# An antibody Fv against 4a-hydroxytetrahydrobiopterin dehydratase

The binder covers a helix, a neighbouring strand and the loop beyond it on 4a-hydroxytetrahydrobiopterin dehydratase from Chromatiaceae. This surface offers aromatic rings, arginines and accessible backbone. All structures and binding outcomes here are computed predictions, not measurements.

Target: MERKLVFADYELLREFLQRAGDLSEETGIYPNLSFGRTYVNLTLFADEQSGELTAESERFALRIDNLVEPPEEPMP

Starting Fv: VH: QVQLVQSGAEVKKPGSSVKVSCKASGGSLSGVEHILSWVRQAPGQGLEWMGGIEPDLGIPNYAQKFQGRVTITADESTSTAYMELSSLRSEDTAVYYCARLSFSDENDVWGQGTTVTVSS VL: DIQMTQSPSSVSTSVGDRVTITCRASQDIDDDLAWYQQKPGKAPKLLIYDASSLASGVPSRFSGSGSGTDFTLTISTLQPEDFATYYCQQAYDSIFTFGGGTKVDIK

A model of the two together, with the target as the first chain:
């Protein structure tokens, strides 16, 4: 799974990277990240045996999406 | 004035691994909009970026060629970064530099280089 | 990863000549390009950042230009200390990549 995330400025990008790093430490899921001043490229690799993302990786991807969404509360 | 001081030369056998250290003195591993990078140069060849880490965030990234063989870590408490390259081959013989490289300014800092020789 | 194609791979030239080195990126990198000089046995030294900004202490005979995908380093009047290998490096993405290098030798 690959995503490109775009930010208004570098300060917002760094805040995202900090929160994504904290999330990785919490979950043990470590995406491949590259970034510039206003964008982040994020890659989650499929499980080698199944060829699909694990449930943990899918949940991680959803939580990443919540970090970049506008403050439109996606609460149930 | 930050200096990056690297560990000494290493001679390794094929199939083994090497771990090179890079210590910041007179300053920090971190800089504004910098990546602490590992760049190698085989004899007579060009510069090859292997990977890097943002030390404050603890986020490494790796060139596709080295994905799976290289591990980059940083220890802020000792101002030291590490690069470990596994499954060594003769073509991994090179000088390995650590460098604090910038996205946006002139404040890059290069270590002195560490020669790693892989031979039977 | 962003590929950087540098040309020429080498040039034989004389003191006083104008030297032009080009670098092409595989995608648009805005002006996020650096140029380095490296002499044998030494770490690279930054010359230009952001495509055209001269690093502190670098002589004004060095200049950089370009944006997007095509970039140029120019040495207007080559000096004896300028015989070295030059590399471009994109600073757009955190997976930094270097060009293949251009060796500038005495004729």
């Amino acid at each position: 799974m690959e995503r490109k995330l775009v930010f208004a400025d570098y300060e917002l990008l760094r805040e995202f990277l900090q929160r994504a790093g904290d999330l990785s430490e919490e979950t043990g899921i470590y995406p491949n990240l590259s970034f510039g001043r206003t964008y982040v490229n994020l890659t989650l690799f499929a499980d080698e045996q199944s060829g699909e993302l694990t449930a943990e990786s899918e949940r991680f991807a959803l939580r990443i999406d919540n970090l970049v969404e506008p403050p439109e509360e996606p609460m149930p | 004035q930050v200096q990056l001081v690297q560990s000494g030369a290493e001679v390794k056998k094929p199939g083994s691994s090497v771990k090179v250290s890079c210590k910041a003195s007179g300053g920090s591993l971190s800089g504004v909009e910098h990546i602490l990078s590992w760049v190698r140069q085989a004899p007579g060849q060009g510069l090859e970026w292997m990977g890097g880490i943002e030390p404050d965030l603890g986020i490494p990234n790796y060139a596709q060629k080295f994905q799976g063989r290289v591990t980059i870590t940083a220890d802020e408490s000792t101002s030291t970064a590490y690069m470990e390259l596994s499954s060594l081959r003769s073509e991994d013989t090179a000088v390995y530099y650590c460098a604090r490289l910038s996205f946006s300014d002139e404040n890059d800092v290069w270590g002195q280089g560490t020669t790693v020789t892989v031979s039977s | 990863d962003i590929q950087m194609t540098q040309s020429p791979s080498s040039v034989s030239t004389s003191v006083g000549d104008r030297v032009t080195i080009t670098c092409r990126a595989s995608q648009d990198i805005d002006d996020d390009l650096a140029w380095y000089q490296q002499k044998p046995g030494k770490a690279p030294k930054l010359l230009i950042y952001d495509a055209s900004s001269l690093a502190s202490g670098v002589p004004s005979r060095f200049s950089g230009s370009g944006s997007g995908t095509d970039f140029t380093l120019t040495i207007s009047t080559l000096q004896p200390e300028d015989f070295a290998t030059y590399y471009c490096q994109q600073a757009y993405d955190s997976i930094f990549t270097f060009g293949g290098g251009t060796k500038v030798d005495i004729k």

Numbering runs sequentially along each chain. Binder residues carry VH or VL, and all others belong to the target.

Initially, VH E54 and VH D56 form salt bridges with R14 on the helix. On the strand, VH I35 and VH F103 rest against F35, while VL S94 hydrogen-bonds to its backbone. VL Y92 and VL D93 engage Y39.

## Mutant 1: CDR-H2 and CDR-L3

The VH L57V, VL I95L mutant is predicted to bind about as well as the starting Fv, which remains the current lead. The shorter valine keeps L17 and trades Q18 for R14, while VL L95 loses steady contact with S34. Together, these conservative hydrophobic changes appear tolerated.

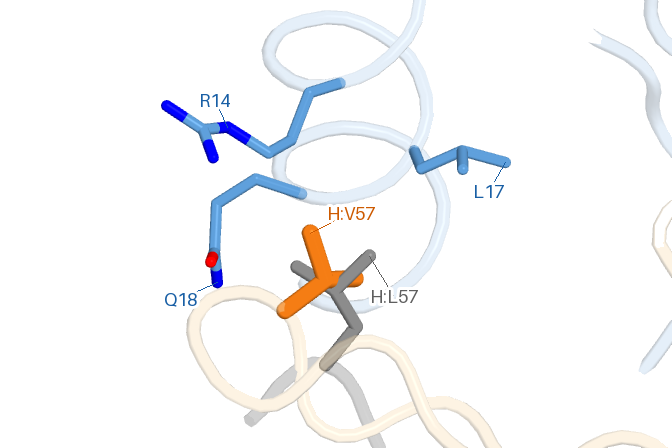
VH L57V beside R14, L17 and Q18, with the old side chain gray, the new one orange and target residues blue. Here and below, any dashes link polar atoms that lie close in one sampled model; the text follows the consensus of the predictions, so the two can differ.

## Mutant 2: CDR-H1, CDR-H2 and CDR-H3

With VH E33G, VH P60I and VH F103L, computed affinity improves over the current lead. VH L103 retains the packing against F35 and adds a backbone hydrogen bond to R37. The glycine largely releases Y10, which VH V32 takes up, and VH E54 and VH I59 now reach F35. VH I60 makes no lasting contact. The loops may fit more closely around F35, though no single substitution can be credited. All three carry forward.

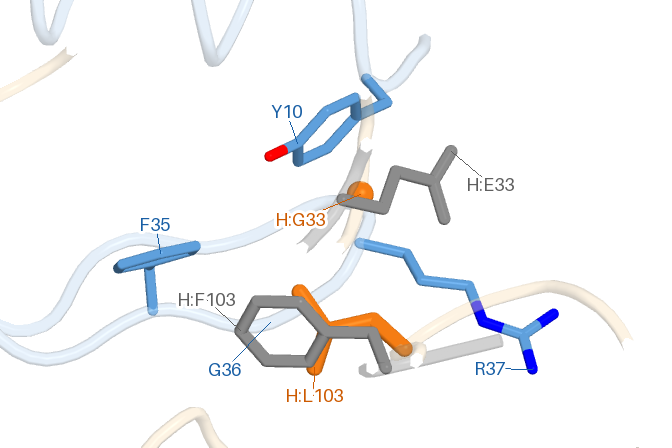
VH F103L and VH E33G with Y10, F35, G36 and R37.

## Mutant 3: CDR-H1 and CDR-L3

The binder bearing VH G31L and VL I95D is expected to hold the target less well than the current lead. The aspartate gives up isoleucine's packing against S34, and VL D93 loses its hydrogen bond to that serine. VH 31 stays out of steady contact, so disengagement from S34 is a plausible cost.

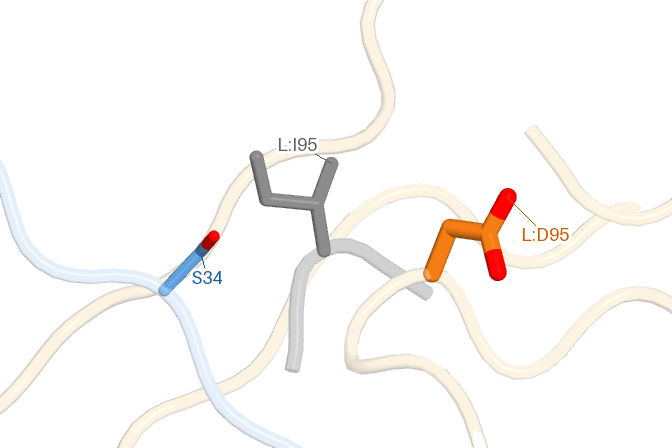
VL I95D beside S34.

## Mutant 4: CDR-H2 and CDR-L3

Given VH N61D and VL Y92D, the Fv is predicted to bind less strongly. VH 61 loses its hydrogen bond to the L33 backbone, perhaps because aspartate lacks asparagine's donor group. VL D92 hydrogen-bonds to Y39, but neither it nor VL D93 packs against that residue now. New backbone bonds from VH G33 to Y10 and VL D93 to Y39 apparently fail to compensate.

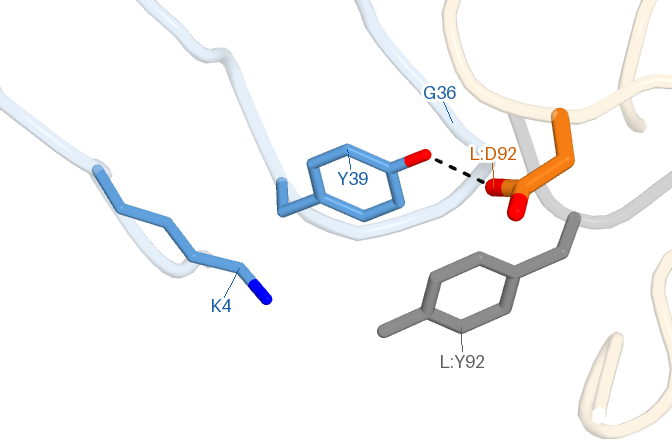
VL Y92D with K4, G36 and Y39.

## Mutant 5: CDR-H1 and CDR-L3

Relative to the current lead, VH G33D with VL I95V leaves the modelled association about the same. VH D33 meets Y10 and forms a salt bridge with R37, but VL D32 and VL D50 lose theirs, so the arginine simply changes partners. VH V32 gains helix contacts while the smaller VL V95 only grazes S34. Gains and losses seem to cancel, and neither substitution is kept.

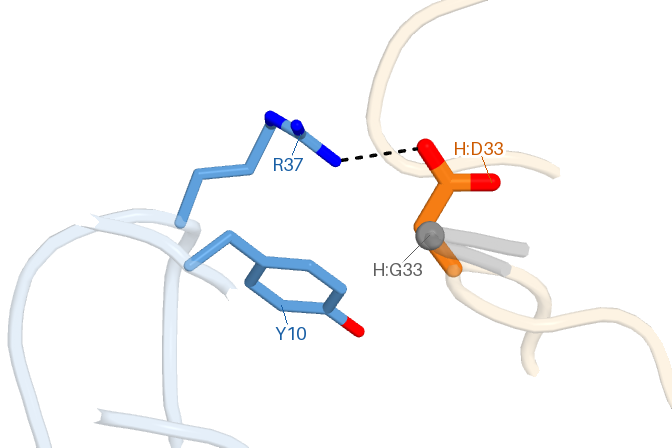
VH G33D with Y10 and R37.

## Mutant 6: CDR-H3 and CDR-L3

As a result of VH S104Q and VL Y92M, predicted affinity falls. The longer glutamine reaches Y10 as well as R37, while methionine lies against Y39 without the earlier backbone hydrogen bond. The whole Fv shifts, and VH E54 loses both R14 and F35, which may outweigh the new packing.

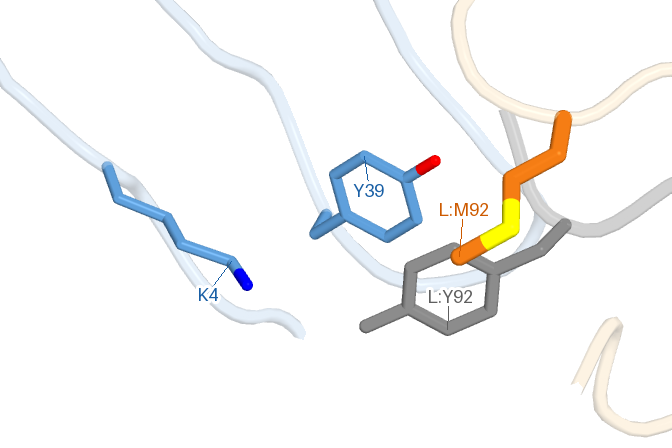
VL Y92M with K4 and Y39.

## Mutant 7: CDR-L3

The VL S94T, VL I95D mutant is predicted to bind better, and becomes the current lead. Threonine adds a methyl group while preserving serine's hydrogen bonds and packing with F35. This time the aspartate hydrogen-bonds to S34. Farther along the strand, VH I60 pairs backbone to backbone with L33, and VH N61 bonds to N32 and leans on L33.

This fuller engagement of the strand seems to outweigh lost contacts, including the salt bridge from VH E54 to R14. Comparison with mutant 3 suggests that the value of VL D95 depends on its context.

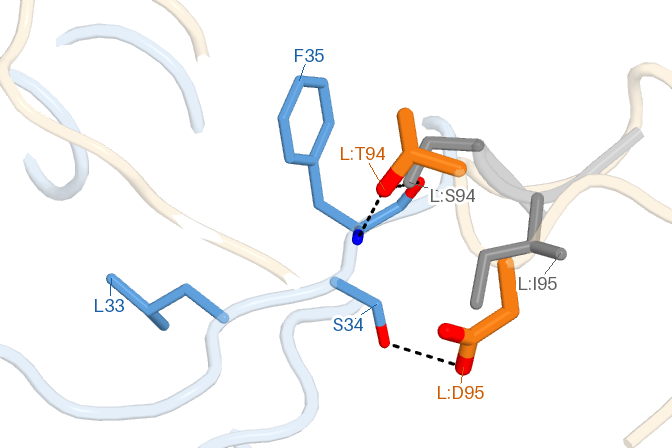
VL S94T and VL I95D along L33, S34 and F35.

## Mutant 8: CDR-H2 and CDR-H3

With VH I60L and VH L103Y, computed affinity declines sharply against the current lead. Tyrosine keeps F35 and R37 and extends to hydrogen-bond with Y10. However, VH 60 loses Y30 and its backbone pairing with L33, and VL D95 releases S34. The larger ring may lever the loops off the strand, though its effect is not isolated.

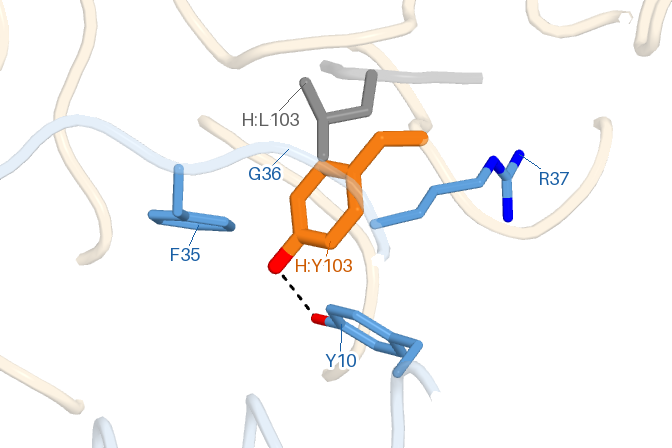
VH L103Y with Y10, F35, G36 and R37.

## Mutant 9: CDR-H2 and CDR-L3

The binder bearing VH I60Y, VH N61Q and VL D95L is expected to hold the target far less well than the current lead. The new residues still touch Y30, L33 and S34, respectively, but the hydrogen bonds from these positions to L33, N32 and S34 disappear. Although VL D93 picks up S34, packing seems a poor replacement for that directional network.

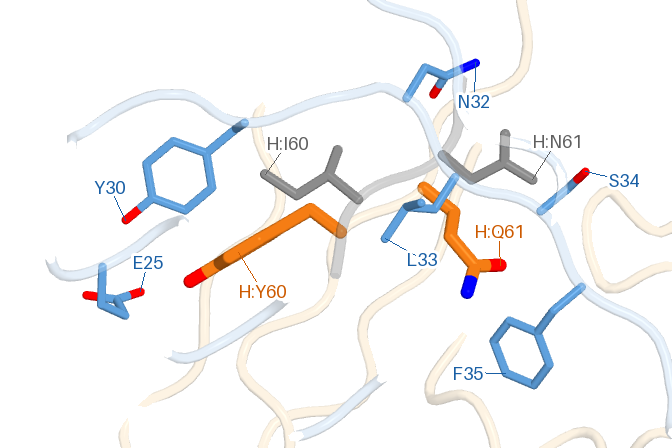
VH I60Y and VH N61Q near Y30, N32, L33 and S34.

## Mutant 10: CDR-H1

Given VH V32I and VH G33S, the Fv is predicted to bind much less strongly. In the current lead, both positions skim R14, and the glycine also brushes Y10. Added bulk or altered backbone preferences might disturb the loop, but the mutant cannot be placed reliably on the target, so contacts offer no explanation.

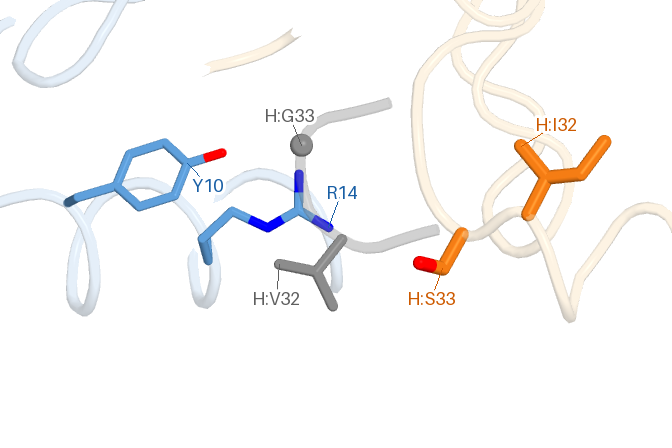
VH G33S and VH V32I, laid onto the earlier design's pose, with Y10 and R14.

## Mutant 11: CDR-H1 and CDR-H3

Relative to the current lead, VH V32P with VH D108P strengthens the modelled association, and both are kept. VH 32 still only grazes R14 and VH 108 still lacks a stable contact, yet the salt bridge from VH E54 to R14 returns. Proline restricts the backbone, so an indirect effect on loop shape is plausible.

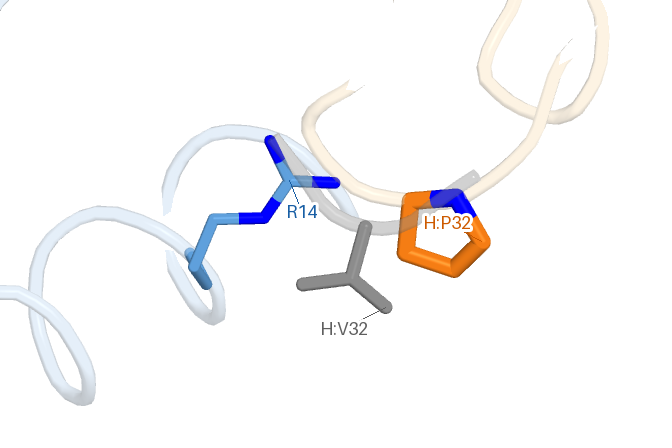
VH V32P beside R14.

## Mutant 12: CDR-L3

As a result of VL D93V and VL D95Y, much predicted affinity is lost. Valine cannot reproduce aspartate's hydrogen bond to Y39 and meets F35 instead, while tyrosine rests on S34 without bonding to it. Across the interface, VH I60 loses its pairing with L33 and VH N61 its bond to N32. Despite some replacement contacts, the two loops appear to depend on each other.

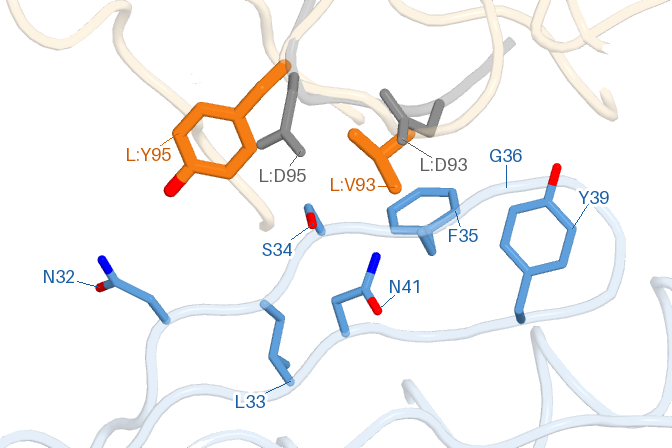
VL D93V and VL D95Y near S34, F35 and Y39.

## Mutant 13: CDR-H1, CDR-H3 and CDR-L3

The VH G33N, VH L103R, VL D95G mutant is predicted to bind far worse. Asparagine gains a hydrogen bond to Y10, but arginine gives up F35 and the backbone bond to R37, while placing like charges together. Glycine has no side chain to offer S34, and VH E54 loses its salt bridge to R14. Any of these losses could contribute.

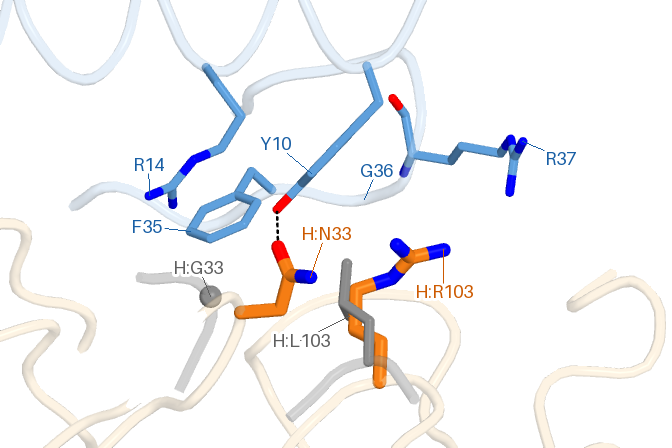
VH L103R and VH G33N near Y10, R14, F35 and R37.

## Mutant 14: CDR-H1

With VH G33Y and VH I35W, computed affinity drops far below that of the current lead. Tyrosine finds no steady partner, tryptophan contacts F35 as isoleucine does, and VH L103 stops packing against R37. The rings may crowd the loops, but these modest contact changes do not fully explain the drop.

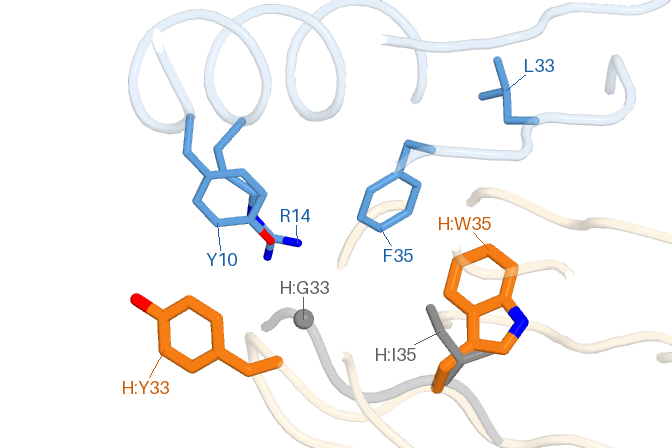
VH I35W and VH G33Y with Y10, R14, L33 and F35.

## Mutant 15: CDR-H1 and CDR-H2

The binder bearing VH G31L and VH I60L is expected to hold the target better than the current lead, and replaces it. VH L60 keeps the backbone pairing with L33 and adds hydrophobic contact with Y30, while VH L31 has no persistent partner. The Y30 contact may help, though the credit cannot be divided. Each substitution appears earlier in an unfavorable pair (mutants 3 and 8), so a pair's outcome need not describe its members.

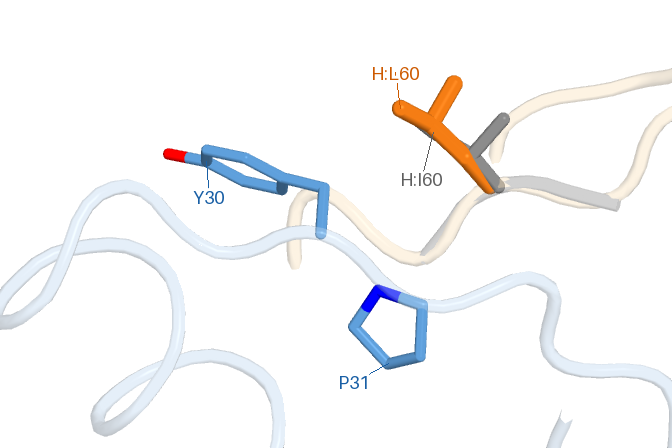
VH I60L beside Y30 and P31.

## Mutant 16: CDR-H3 and CDR-L3

Given VH S104I and VL D93Q, the Fv is predicted to bind less strongly. Isoleucine lacks serine's hydroxyl and loses the hydrogen bond to R37, against which VH L103 also stops packing. Glutamine bonds to Y39 but no longer lies against it. A regained salt bridge from VL D32 to R37 seems insufficient to offset this.

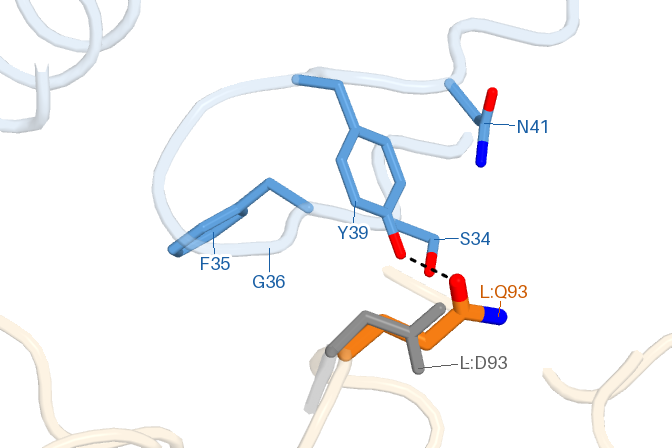
VL D93Q near S34, F35 and Y39.

## Mutant 17: CDR-H1 and CDR-L3

Relative to the current lead, VH G33P, VL T94L and VL D95Y greatly weaken the modelled association. They constrain a glycine near the helix and replace the small polar residues that bond to F35 and S34. No dependable binding geometry emerges, so the cause remains uncertain.

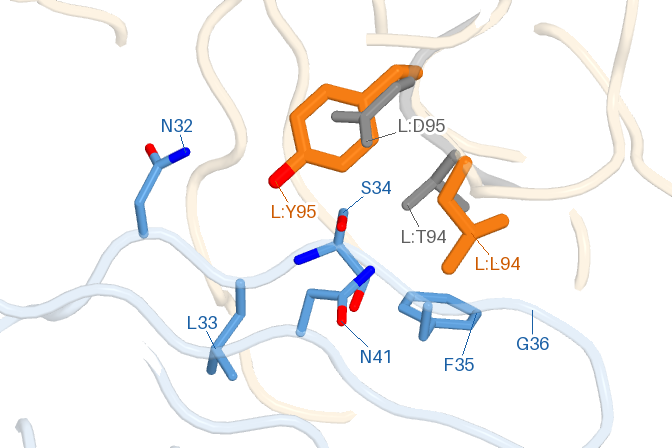
VL T94L and VL D95Y, laid onto the earlier design's pose, near L33, S34 and F35.

## What the target wants from a binder

The best design overall is mutant 15, predicted to bind far better than the starting Fv. It carries G31L, V32P, E33G, P60L, F103L and D108P in VH, and S94T and I95D in VL.

Final Fv: VH: QVQLVQSGAEVKKPGSSVKVSCKASGGSLSLPGHILSWVRQAPGQGLEWMGGIEPDLGILNYAQKFQGRVTITADESTSTAYMELSSLRSEDTAVYYCARLSLSDENPVWGQGTTVTVSS VL: DIQMTQSPSSVSTSVGDRVTITCRASQDIDDDLAWYQQKPGKAPKLLIYDASSLASGVPSRFSGSGSGTDFTLTISTLQPEDFATYYCQQAYDTDFTFGGGTKVDIK

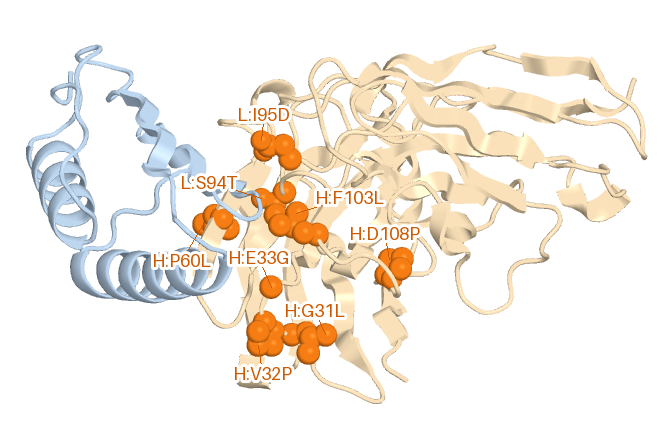
The final complex, with the target pale blue, the binder pale orange and side chains that differ from the start as orange spheres.

The predictions favor a binder that follows the strand from N32 to F35. VH L60 and VL T94 pair with its backbone, while short polar side chains at VH 61 and VL 95 bond to N32 and S34. Medium aliphatic residues supply the packing: VH I35 and VH L103 on F35, VH I59 on L33, VH L60 on Y30 and VH L57 on the helix. Around them, the favored arrangement puts VH E54 at R14, VH S104 at R37, and VL Y92 and VL D93 at Y39, with prolines at VH 32 and VH 108 possibly shaping the loops.

The predictions disfavor combinations that strip hydrogen bonds from the strand, enlarge VH 35, VH 103 or VH 104, or replace VL Y92 or VL D93. Glycine is the safest choice at VH 33, although aspartate is tolerated in one pairing. Because every mutant combines substitutions, these preferences for individual positions remain inferences.